An arginine stood on a strand of our target, just past a loop carrying a tryptophan and acidic side chains, and that is a good place to get our bearings. The target was a YugN-like family protein from Bacillales, possibly a single domain of it, and the binder was a nanobody. Both the structures and the binding outcomes I will describe were computed from modelled complexes, with nothing measured.

Here is the target: MKFEQFGIENKEMKFGLLETIMAHHRFVREGQWDYERAMYDMKYEKQSTGEVFYLRIPVYAIQGEIEDRQAVVRMLTPLLGKHYYPHGVEYDEEFPPEIVKDCERRLTALLETLEK

And the starting nanobody: QVQLVESGGGLVQAGGSLRLSCAASERISSDYALGWFRQAPGKEREFVAAIILVFGLTDYADSVKGRFTISRDNNKNTISLQMNSLKPEDTAVYYCAASRYFLTATSPSGYDHWGQGTQVTVSS

The two are predicted to dock like this:
């Protein structure tokens, strides 16, 4: 699922500022070492079924390198995906309505912060 | 465990065209980025082109912009590199690569899976 309606795509800012904003909104930057790319995730896990979902906000460096607080980054369209071990994440799925509503709430709050 | 196999390399005269293909052993998840790199003798492996599957977004090295086109087959197991207006400087082994971190990268270290390579030779 793509969240195109929130106006997050193509927002640009310093990496240091983005890190602070995303941490405040409880997104986590996971695990792969790259100086050109970052991804901010929020994990949804259904304990009863073991199903795992990610609200993902990809960003890439347009100036400088990721990890440099003075780098300039550009945000891509937020995604909701379902994790299929070991295949990967799929985005063209049906999602639980309660998860979609929580994603929309979080993206609304994030956009309000990004527009300050 | 994705395995990648390149094909379509060969000998071509300058100004000619080739189409490279990269076949995956299984359907690649839409959260991957796929790319082409090349390595000339005595040189480091360099970025050529990449595609972010979920967005259909492409990126190209400056040296190939306007001449090369990366695309995905609708079967979703194959990507291609259409190479037009080939120059002797394009002579290299071409590698297909895949990254689970679905944004494109220009560094080889950003890619988790690699093919064996296919030779492209452009004669003057």
């Amino acid at each position: 699922m793509k969240f195109e309606q929130f106006g997050i795509e193509n927002k640009e800012m310093k990496f240091g500022l983005l890190e602070t904003i995303m941490a405040h909104h409880r997104f986590v930057r996971e695990g792969q070492w790259d100086y050109e790319r970052a991804m901010y995730d929020m994990k949804y896990e259904k304990q009863s079924t073991g199903e795992v979902f990610y609200l993902r906000i990809p960003v890439y460096a347009i100036q400088g390198e990721i990890e440099d607080r003075q780098a300039v980054v550009r945000m891509l369209t937020p995604l909701l995906g379902k994790h299929y071990y070991p295949h990967g994440v799929e985005y063209d799925e049906e999602f639980p309505p309660e998860i979609v509503k929580d994603c929309e709430r979080r993206l609304t709050a994030l956009l309000e912060t990004l527009e300050k | 465990q994705v395995q990648l196999v390149e094909s379509g390399g060969g000998l071509v005269q300058a100004g000619g065209s080739l189409r490279l293909s990269c076949a995956a052993s299984e359907r690649i998840s839409s959260d991957y980025a796929l790319g082409w790199f090349r390595q000339a003798p005595g040189k480091e492996r360099e970025f050529v082109a990449a595609i972010i599957l979920v967005f259909g977004l492409t990126d190209y090295a400056d040296s190939v912009k306007g001449r090369f086109t990366i695309s995905r087959d609708n079967n979703k197991n194959t990507i291609s590199l259409q190479m037009n207006s080939l120059k002797p400087e394009d002579t290299a082994v071409y590698y297909c690569a895949a990254s689970r971190y679905f944004l494109t990268a220009t560094s080889p270290s950003g890619y988790d899976h690699w093919g064996q390579g296919t030779q492209v030779t452009v004669s003057s």

I number each chain sequentially, without any antibody scheme. At the start, the nanobody's CDR1 lay along the target's His87 to Tyr91, CDR2 covered a largely nonpolar patch around Leu76 and Leu79, and CDR3 gathered around that arginine, Arg37. Each variant was built on the best design so far, the incumbent, and compared with it. Every change was to the binder.

Now, when it came to Val54→Lys in CDR2, predicted binding got worse. The valine had rested against the target's Leu79 and Tyr91, its backbone hydrogen-bonded to Lys2. The variant could not be placed reliably, but a positive charge presumably suited neither those greasy neighbours nor the nearby lysine.

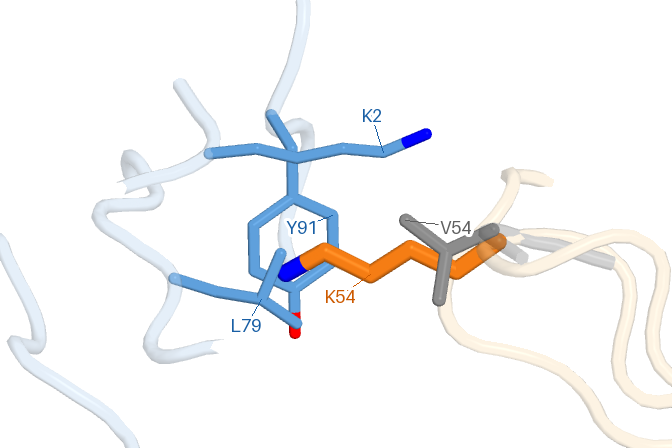
Val54→Lys, laid onto the earlier design's pose near Lys2, Leu79 and Tyr91, with the old side chain gray, the new one orange and target residues blue. These views use one predicted model apiece and draw its polar contacts as dashes; the text follows the consensus of the predictions, so the two can differ.

For Gly110→Lys in CDR3, the predicted change in binding was an increase. The glycine's backbone had hydrogen-bonded to the target's Arg37, whereas the lysine lay against Asp34. Binder Thr106 lost a hydrogen bond to Glu36, but a positive side chain beside this acidic loop plausibly outweighed that. This became the incumbent.

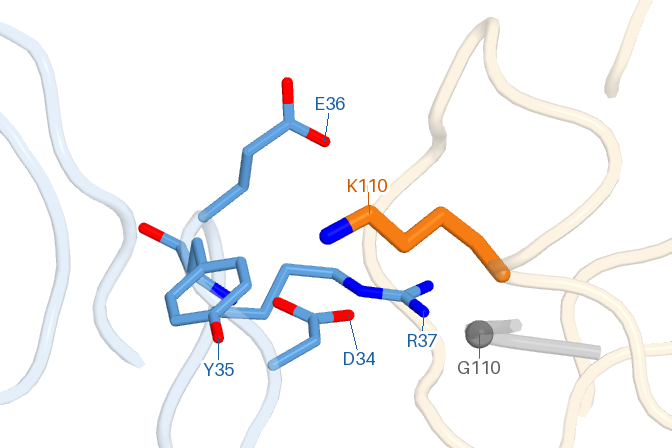
Gly110→Lys with the target's Asp34, Tyr35, Glu36 and Arg37.

The outcome of Ser30→Asn/Leu103→Val was a large predicted loss of binding. In CDR1, the serine had hydrogen-bonded to the target's Glu90; in CDR3, the leucine had leaned on Arg37 and Tyr60. A shorter valine might have fallen short of them, but no dependable pose emerged, and I cannot divide the blame.

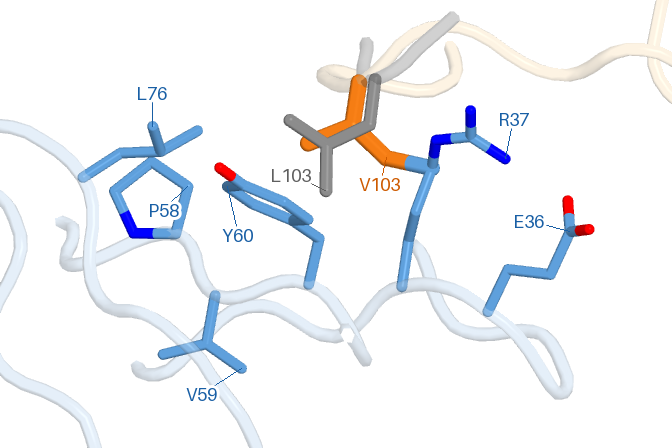
Leu103→Val with the target's Arg37, Pro58, Tyr60 and Leu76.

The modelled interaction between the target and the Asp31→Val variant suffered badly. This CDR1 aspartate had formed a salt bridge with the target's Arg56 and a hydrogen bond with Tyr91. A valine side chain could make neither, which may be why the complex found no convincing arrangement.

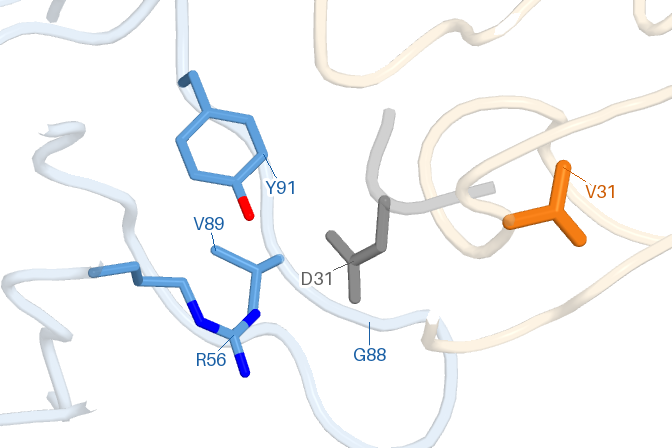
Asp31→Val, laid onto the earlier design's pose near the target's Arg56, Val89 and Tyr91.

With Ser30→Gly/Phe55→Tyr, predicted binding got better. The glycine gave up the serine's hydrogen bond to the target's Glu90 and only grazed the surface. In CDR2, the tyrosine kept the phenylalanine's contacts with Pro58, Leu76 and Leu79, touched Lys2, and hydrogen-bonded to the backbone of Thr77. It was tempting to credit the hydroxyl, but the changes came together, and both were carried forward.

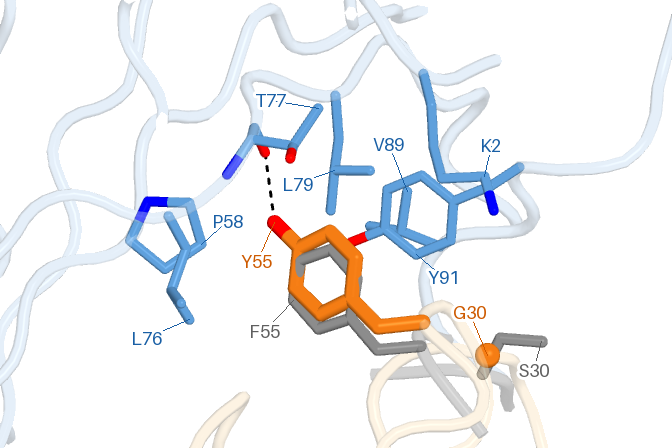
Phe55→Tyr and Ser30→Gly with the target's Leu76, Thr77, Leu79, Val89 and Tyr91.

For Asp31→Asn, the computed shift in binding was a decrease. The amide kept a hydrogen bond to the target's Tyr91, but lost the salt bridge to Arg56 and the hydrogen bond to the Val89 backbone, while binder Ser29 slipped off His87. In this version of the loop, the charge seemed to matter.

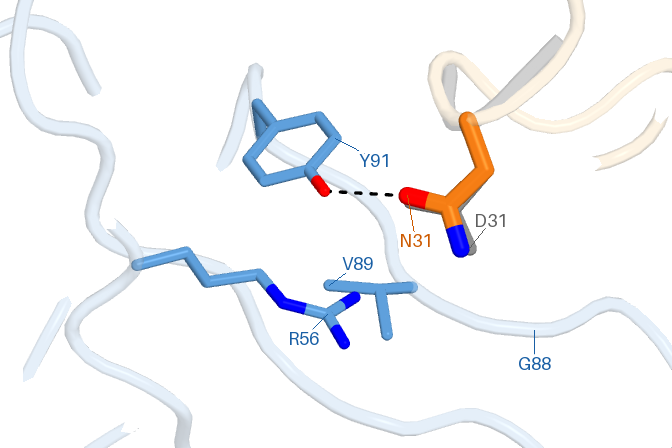
Asp31→Asn with the target's Arg56, Gly88, Val89 and Tyr91.

The outcome of Ser29→Met/Tyr55→Leu was a predicted loss of binding. The methionine extended CDR1's reach from the target's His87 to Tyr84 and Gly88, and binder Asp31 traded its Arg56 salt bridge for a backbone hydrogen bond with Val89. The leucine, however, merely skimmed the patch the tyrosine had covered and lost the bond to Thr77. Losing the ring was a plausible cost, though it was not tested alone.

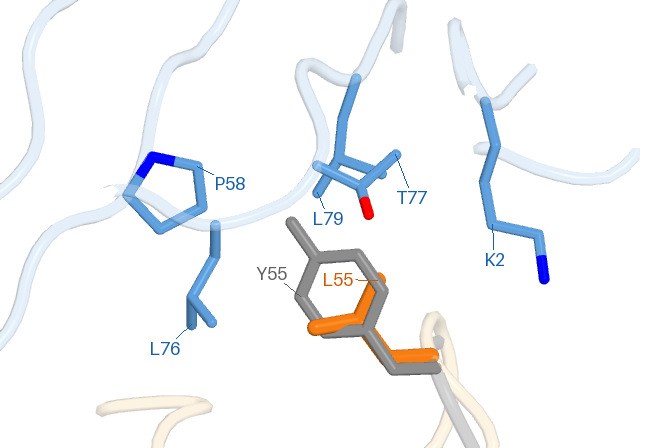
Tyr55→Leu with the target's Lys2, Pro58, Leu76, Thr77 and Leu79.

The predicted interaction with the Tyr55→Phe/Phe102→Tyr variant suffered heavily. One change removed the hydroxyl available to the target's Thr77. The other added a hydroxyl to a CDR3 ring nestled among Met39, Pro58, Leu79 and Tyr91. There was no trustworthy pose to inspect, but since the starting design had tolerated Phe55, I suspected the polar group in that nonpolar setting.

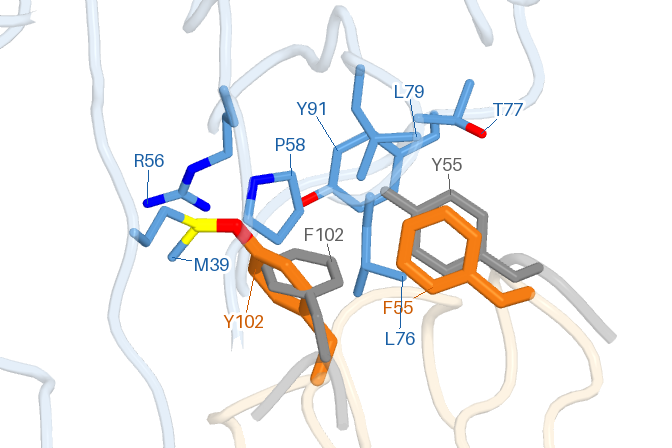
Phe102→Tyr and Tyr55→Phe with the target's Met39, Pro58, Thr77, Leu79 and Tyr91.

When it came to Leu57→Thr in CDR2, modelled binding improved. Neither residue made lasting contact with the target. Elsewhere, binder Lys110 gained a salt bridge to Glu36, while Tyr55 left Pro58 and Leu103 lost its backbone hydrogen bond to Arg37. Those shifts did not clearly explain the gain, but the threonine joined the incumbent.

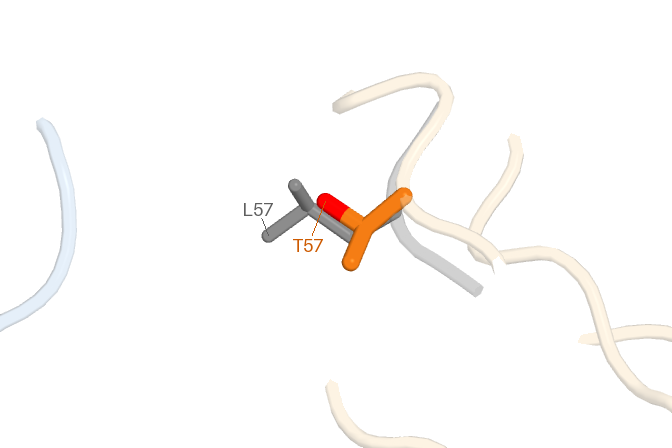
Leu57→Thr, with no target residue close enough to be drawn.

For Ser29→Gly/Gly30→Ser/Val54→Ile/Ser99→Gly, the predicted change in binding was a steep decrease. Position 29 let go of the target's His87, and the restored Ser30 hydrogen-bonded to Asp92. The isoleucine touched Leu79 and Tyr91 as valine had, and position 99 in CDR3 stayed out of contact. Binder Asp31 lost its bonds to Arg56 and Tyr91, and framework Lys76 its salt bridge to Asp92. A disturbed CDR1 was one reading, though no single change could be blamed.

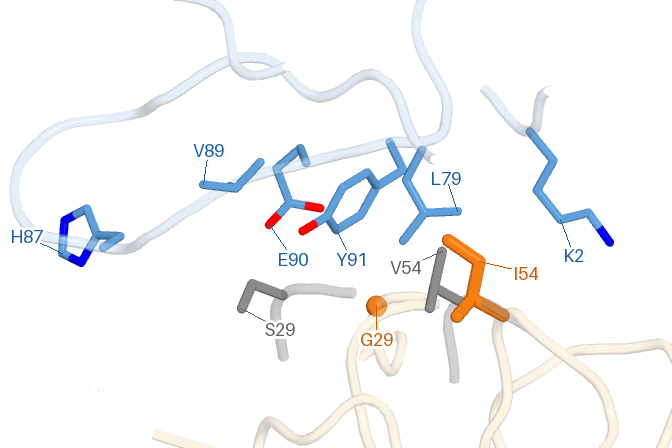
Val54→Ile and Ser29→Gly with the target's Lys2, Leu79, His87 and Tyr91.

The outcome of Ile28→Arg/Tyr101→Phe was a loss of computed binding. Where the CDR1 isoleucine had hardly met the target, arginine hydrogen-bonded to Tyr84 and paired with Glu93. The CDR3 ring stayed on Arg37 but exchanged Trp33 for Gln32. Meanwhile, binder Ser29, Asp31 and Lys76 lost links to His87, Tyr91 and Asp92, respectively, so the new salt bridge may have come at the expense of existing contacts.

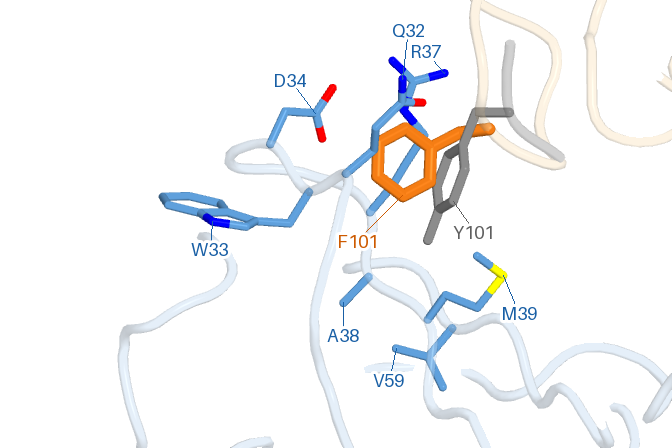
Tyr101→Phe with the target's Gln32, Trp33 and Arg37.

The modelled interaction between the target and the Leu34→Met/Ile52→Val/Tyr101→Gly/Ser107→Arg variant benefited. Binder positions 34 in CDR1, 52 in CDR2 and 107 in CDR3 had no consistent contact before or after. Glycine gave up the tyrosine's hold on the target's Trp33 and Arg37, only brushing the latter. The contacts offered no explanation, beyond showing that this ring could be spared. All four changes were kept.

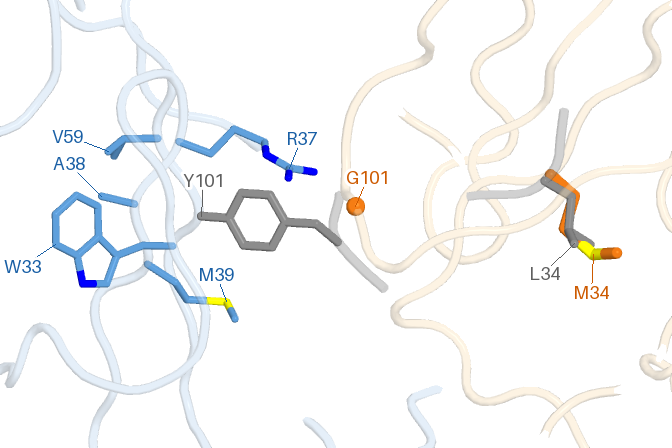
Tyr101→Gly and Leu34→Met with the target's Trp33, Arg37, Ala38 and Met39.

With Ser29→Tyr/Tyr55→Trp, predicted binding got better. Tyr29 added the target's Tyr84 to the serine's contacts with His87 and Gly88. Trp55 covered Lys2, Leu76, Thr77 and Leu79 without the old hydrogen bond. CDR1 also resettled: Gly30 bonded through its backbone to Glu90, and Asp31 made a backbone-to-backbone bond with Val89 while losing those to Arg56 and Tyr91. Framework Lys76 parted from Asp92. Broader aromatic surfaces and backbone pairing apparently compensated, and this became the incumbent.

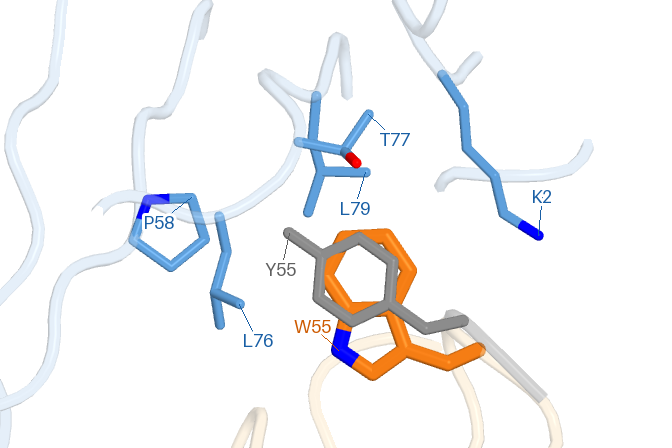
Tyr55→Trp with the target's Lys2, Leu76, Thr77 and Leu79.

For Asp31→Tyr/Arg107→Tyr, the computed change in binding was a sharp decrease. The aspartate had been tucked against the target's Gly88, Val89 and Tyr91, and Arg107 had by then found a salt bridge with Glu36. The model could not settle on a pose. Crowding at the first position, the lost charge at the second, or both could have been responsible.

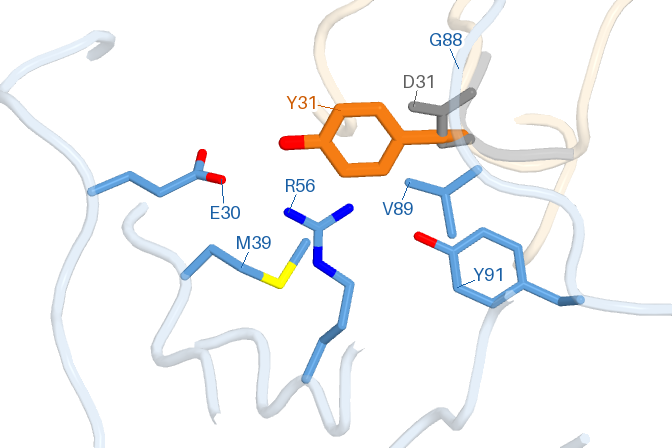
Asp31→Tyr with the target's Arg56, Gly88, Val89 and Tyr91.

The outcome of Tyr32→Thr/Gly101→Arg was a large predicted loss of binding. In CDR1, threonine dropped the tyrosine's faint contact with the target's His87. Unlike the glycine, the arginine reached Asp34 and Glu36 to form salt bridges, but it also pressed against the like-charged Arg37, and binder Phe102 lost touch with Arg37 and Val59. Repulsion and a displaced neighbour may have outweighed the new pairings, although the threonine could have contributed.

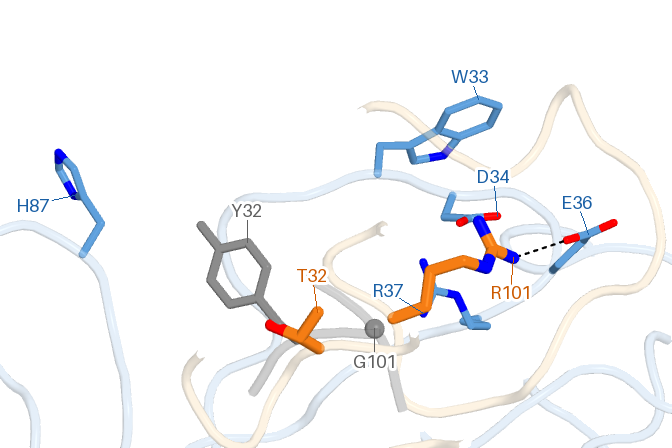
Gly101→Arg and Tyr32→Thr with the target's Asp34, Glu36, Arg37 and His87.

The predicted interaction with the Tyr29→Ser variant suffered greatly. Serine still touched the target's His87 and Gly88 but no longer reached Tyr84. Binder Gly30 and Asp31 lost their backbone bonds to Glu90 and Val89, and Asp31 returned to Arg56 and Tyr91. This reversal isolated the tyrosine's value, and suggested that it helped seat the whole loop in a way the recovered salt bridge could not replace.

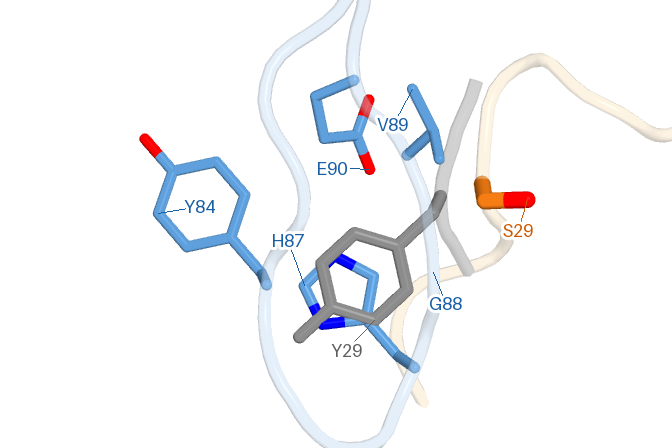
Tyr29→Ser with the target's Tyr84, His87, Gly88, Val89 and Glu90.

Now, when it came to Arg27→Phe/Trp55→Tyr, modelled binding got worse. In CDR1, the arginine's salt bridge with the target's Glu90 gave way to a glancing contact. Tyr55 covered the same residues as the tryptophan and regained the bond to Thr77, but binder Asp31 lost its hydrogen bonds with Val89. Either change could have contributed.

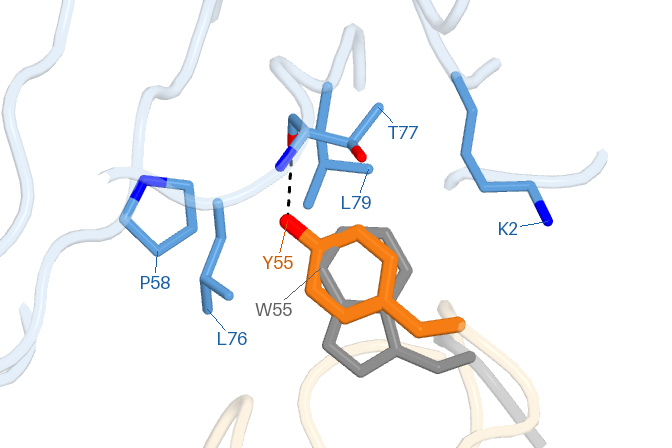
Trp55→Tyr with the target's Lys2, Leu76, Thr77 and Leu79.

For Arg27→Leu, the predicted change in binding was a large decrease. The salt bridge to the target's Glu90 disappeared, and leucine found no stable partner. Binder Asp31 again came away from Gly88 and lost its hydrogen bonds with Val89. Since both replacements of Arg27 showed this pattern, I inferred that its charge helped anchor CDR1.

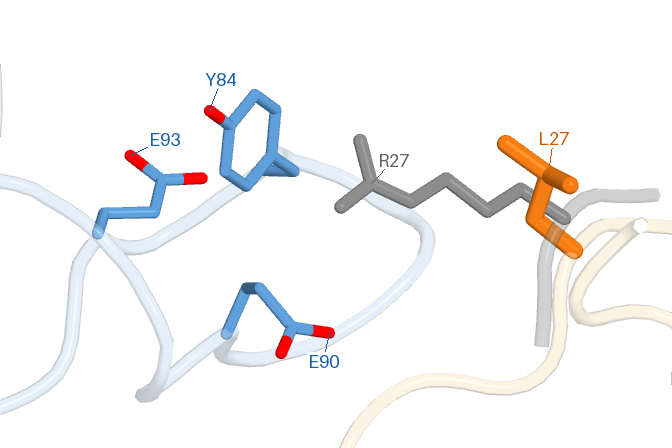
Arg27→Leu with the target's Tyr84, Glu90 and Glu93.

The outcome of Asp31→Asn/Arg100→Glu was a predicted gain in binding. Asparagine preserved the aspartate's contacts along the target's Gly88, Val89 and Tyr91 and added a hydrogen bond to the His87 backbone. Unlike the earlier attempt, it had no Arg56 salt bridge to lose. In CDR3, Arg100 had rested on Trp33 close to the like-charged Arg56; glutamate removed that apparent repulsion while making only light contact. Neither change could claim the credit alone, and both were kept.

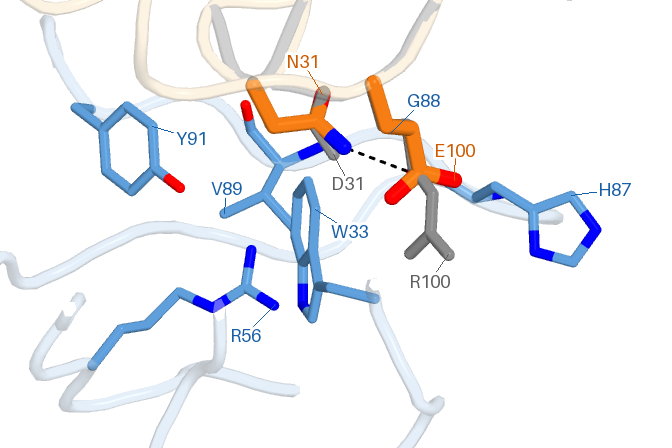
Asp31→Asn and Arg100→Glu with the target's Trp33, Arg56, His87, Val89 and Tyr91.

That variant was the best overall, with a confidently modelled interface and predicted binding far better than the starting nanobody's.

Its sequence was: QVQLVESGGGLVQAGGSLRLSCAASERIYGNYAMGWFRQAPGKEREFVAAIVLVWGTTDYADSVKGRFTISRDNNKNTISLQMNSLKPEDTAVYYCAASEGFLTATRPSKYDHWGQGTQVTVSS

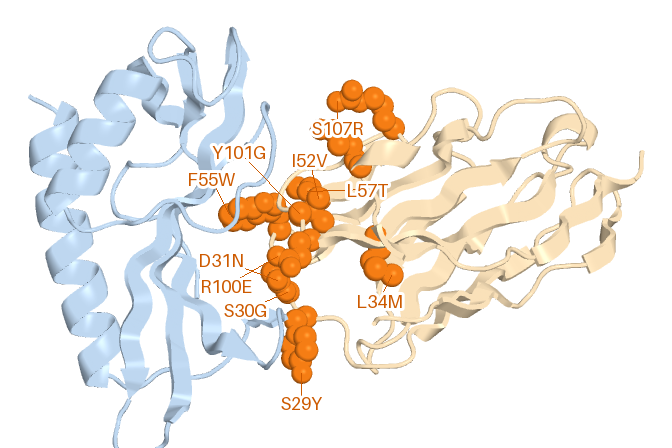
The whole final complex, with the target pale blue, the binder pale orange, and side chains that differ from the start as orange spheres.

So what did this target want? In CDR1, the predictions favored Arg27 facing the target's Glu90, an aromatic Tyr29 against Tyr84, and Gly30 and Asn31 pairing with the backbone at Val89. Position 31 did best small and polar, and whether it needed a charge seemed to depend on how the loop sat.

In CDR2, they favored a small nonpolar Val54 against the target's Leu79 and Tyr91, and an aromatic at position 55, tryptophan in the best design, over Leu76 and Leu79. In CDR3, the best design kept hydrophobic Phe102 and Leu103 around the target's Arg37, Pro58 and Tyr60, with positive Arg107 and Lys110 on the acidic loop; of those charges, only the lysine was shown to help on its own.

The predictions disfavored lysine at binder position 54, valine at 31, a nonpolar residue at 27, and shrinking Tyr29 to serine. Less certainly, they argued against leucine at 55, a hydroxyl on Phe102, and arginine at 100 or 101, close to the target's own arginines. Above all, they favored keeping CDR1 seated along the target's strand over adding a salt bridge that disturbed its neighbours.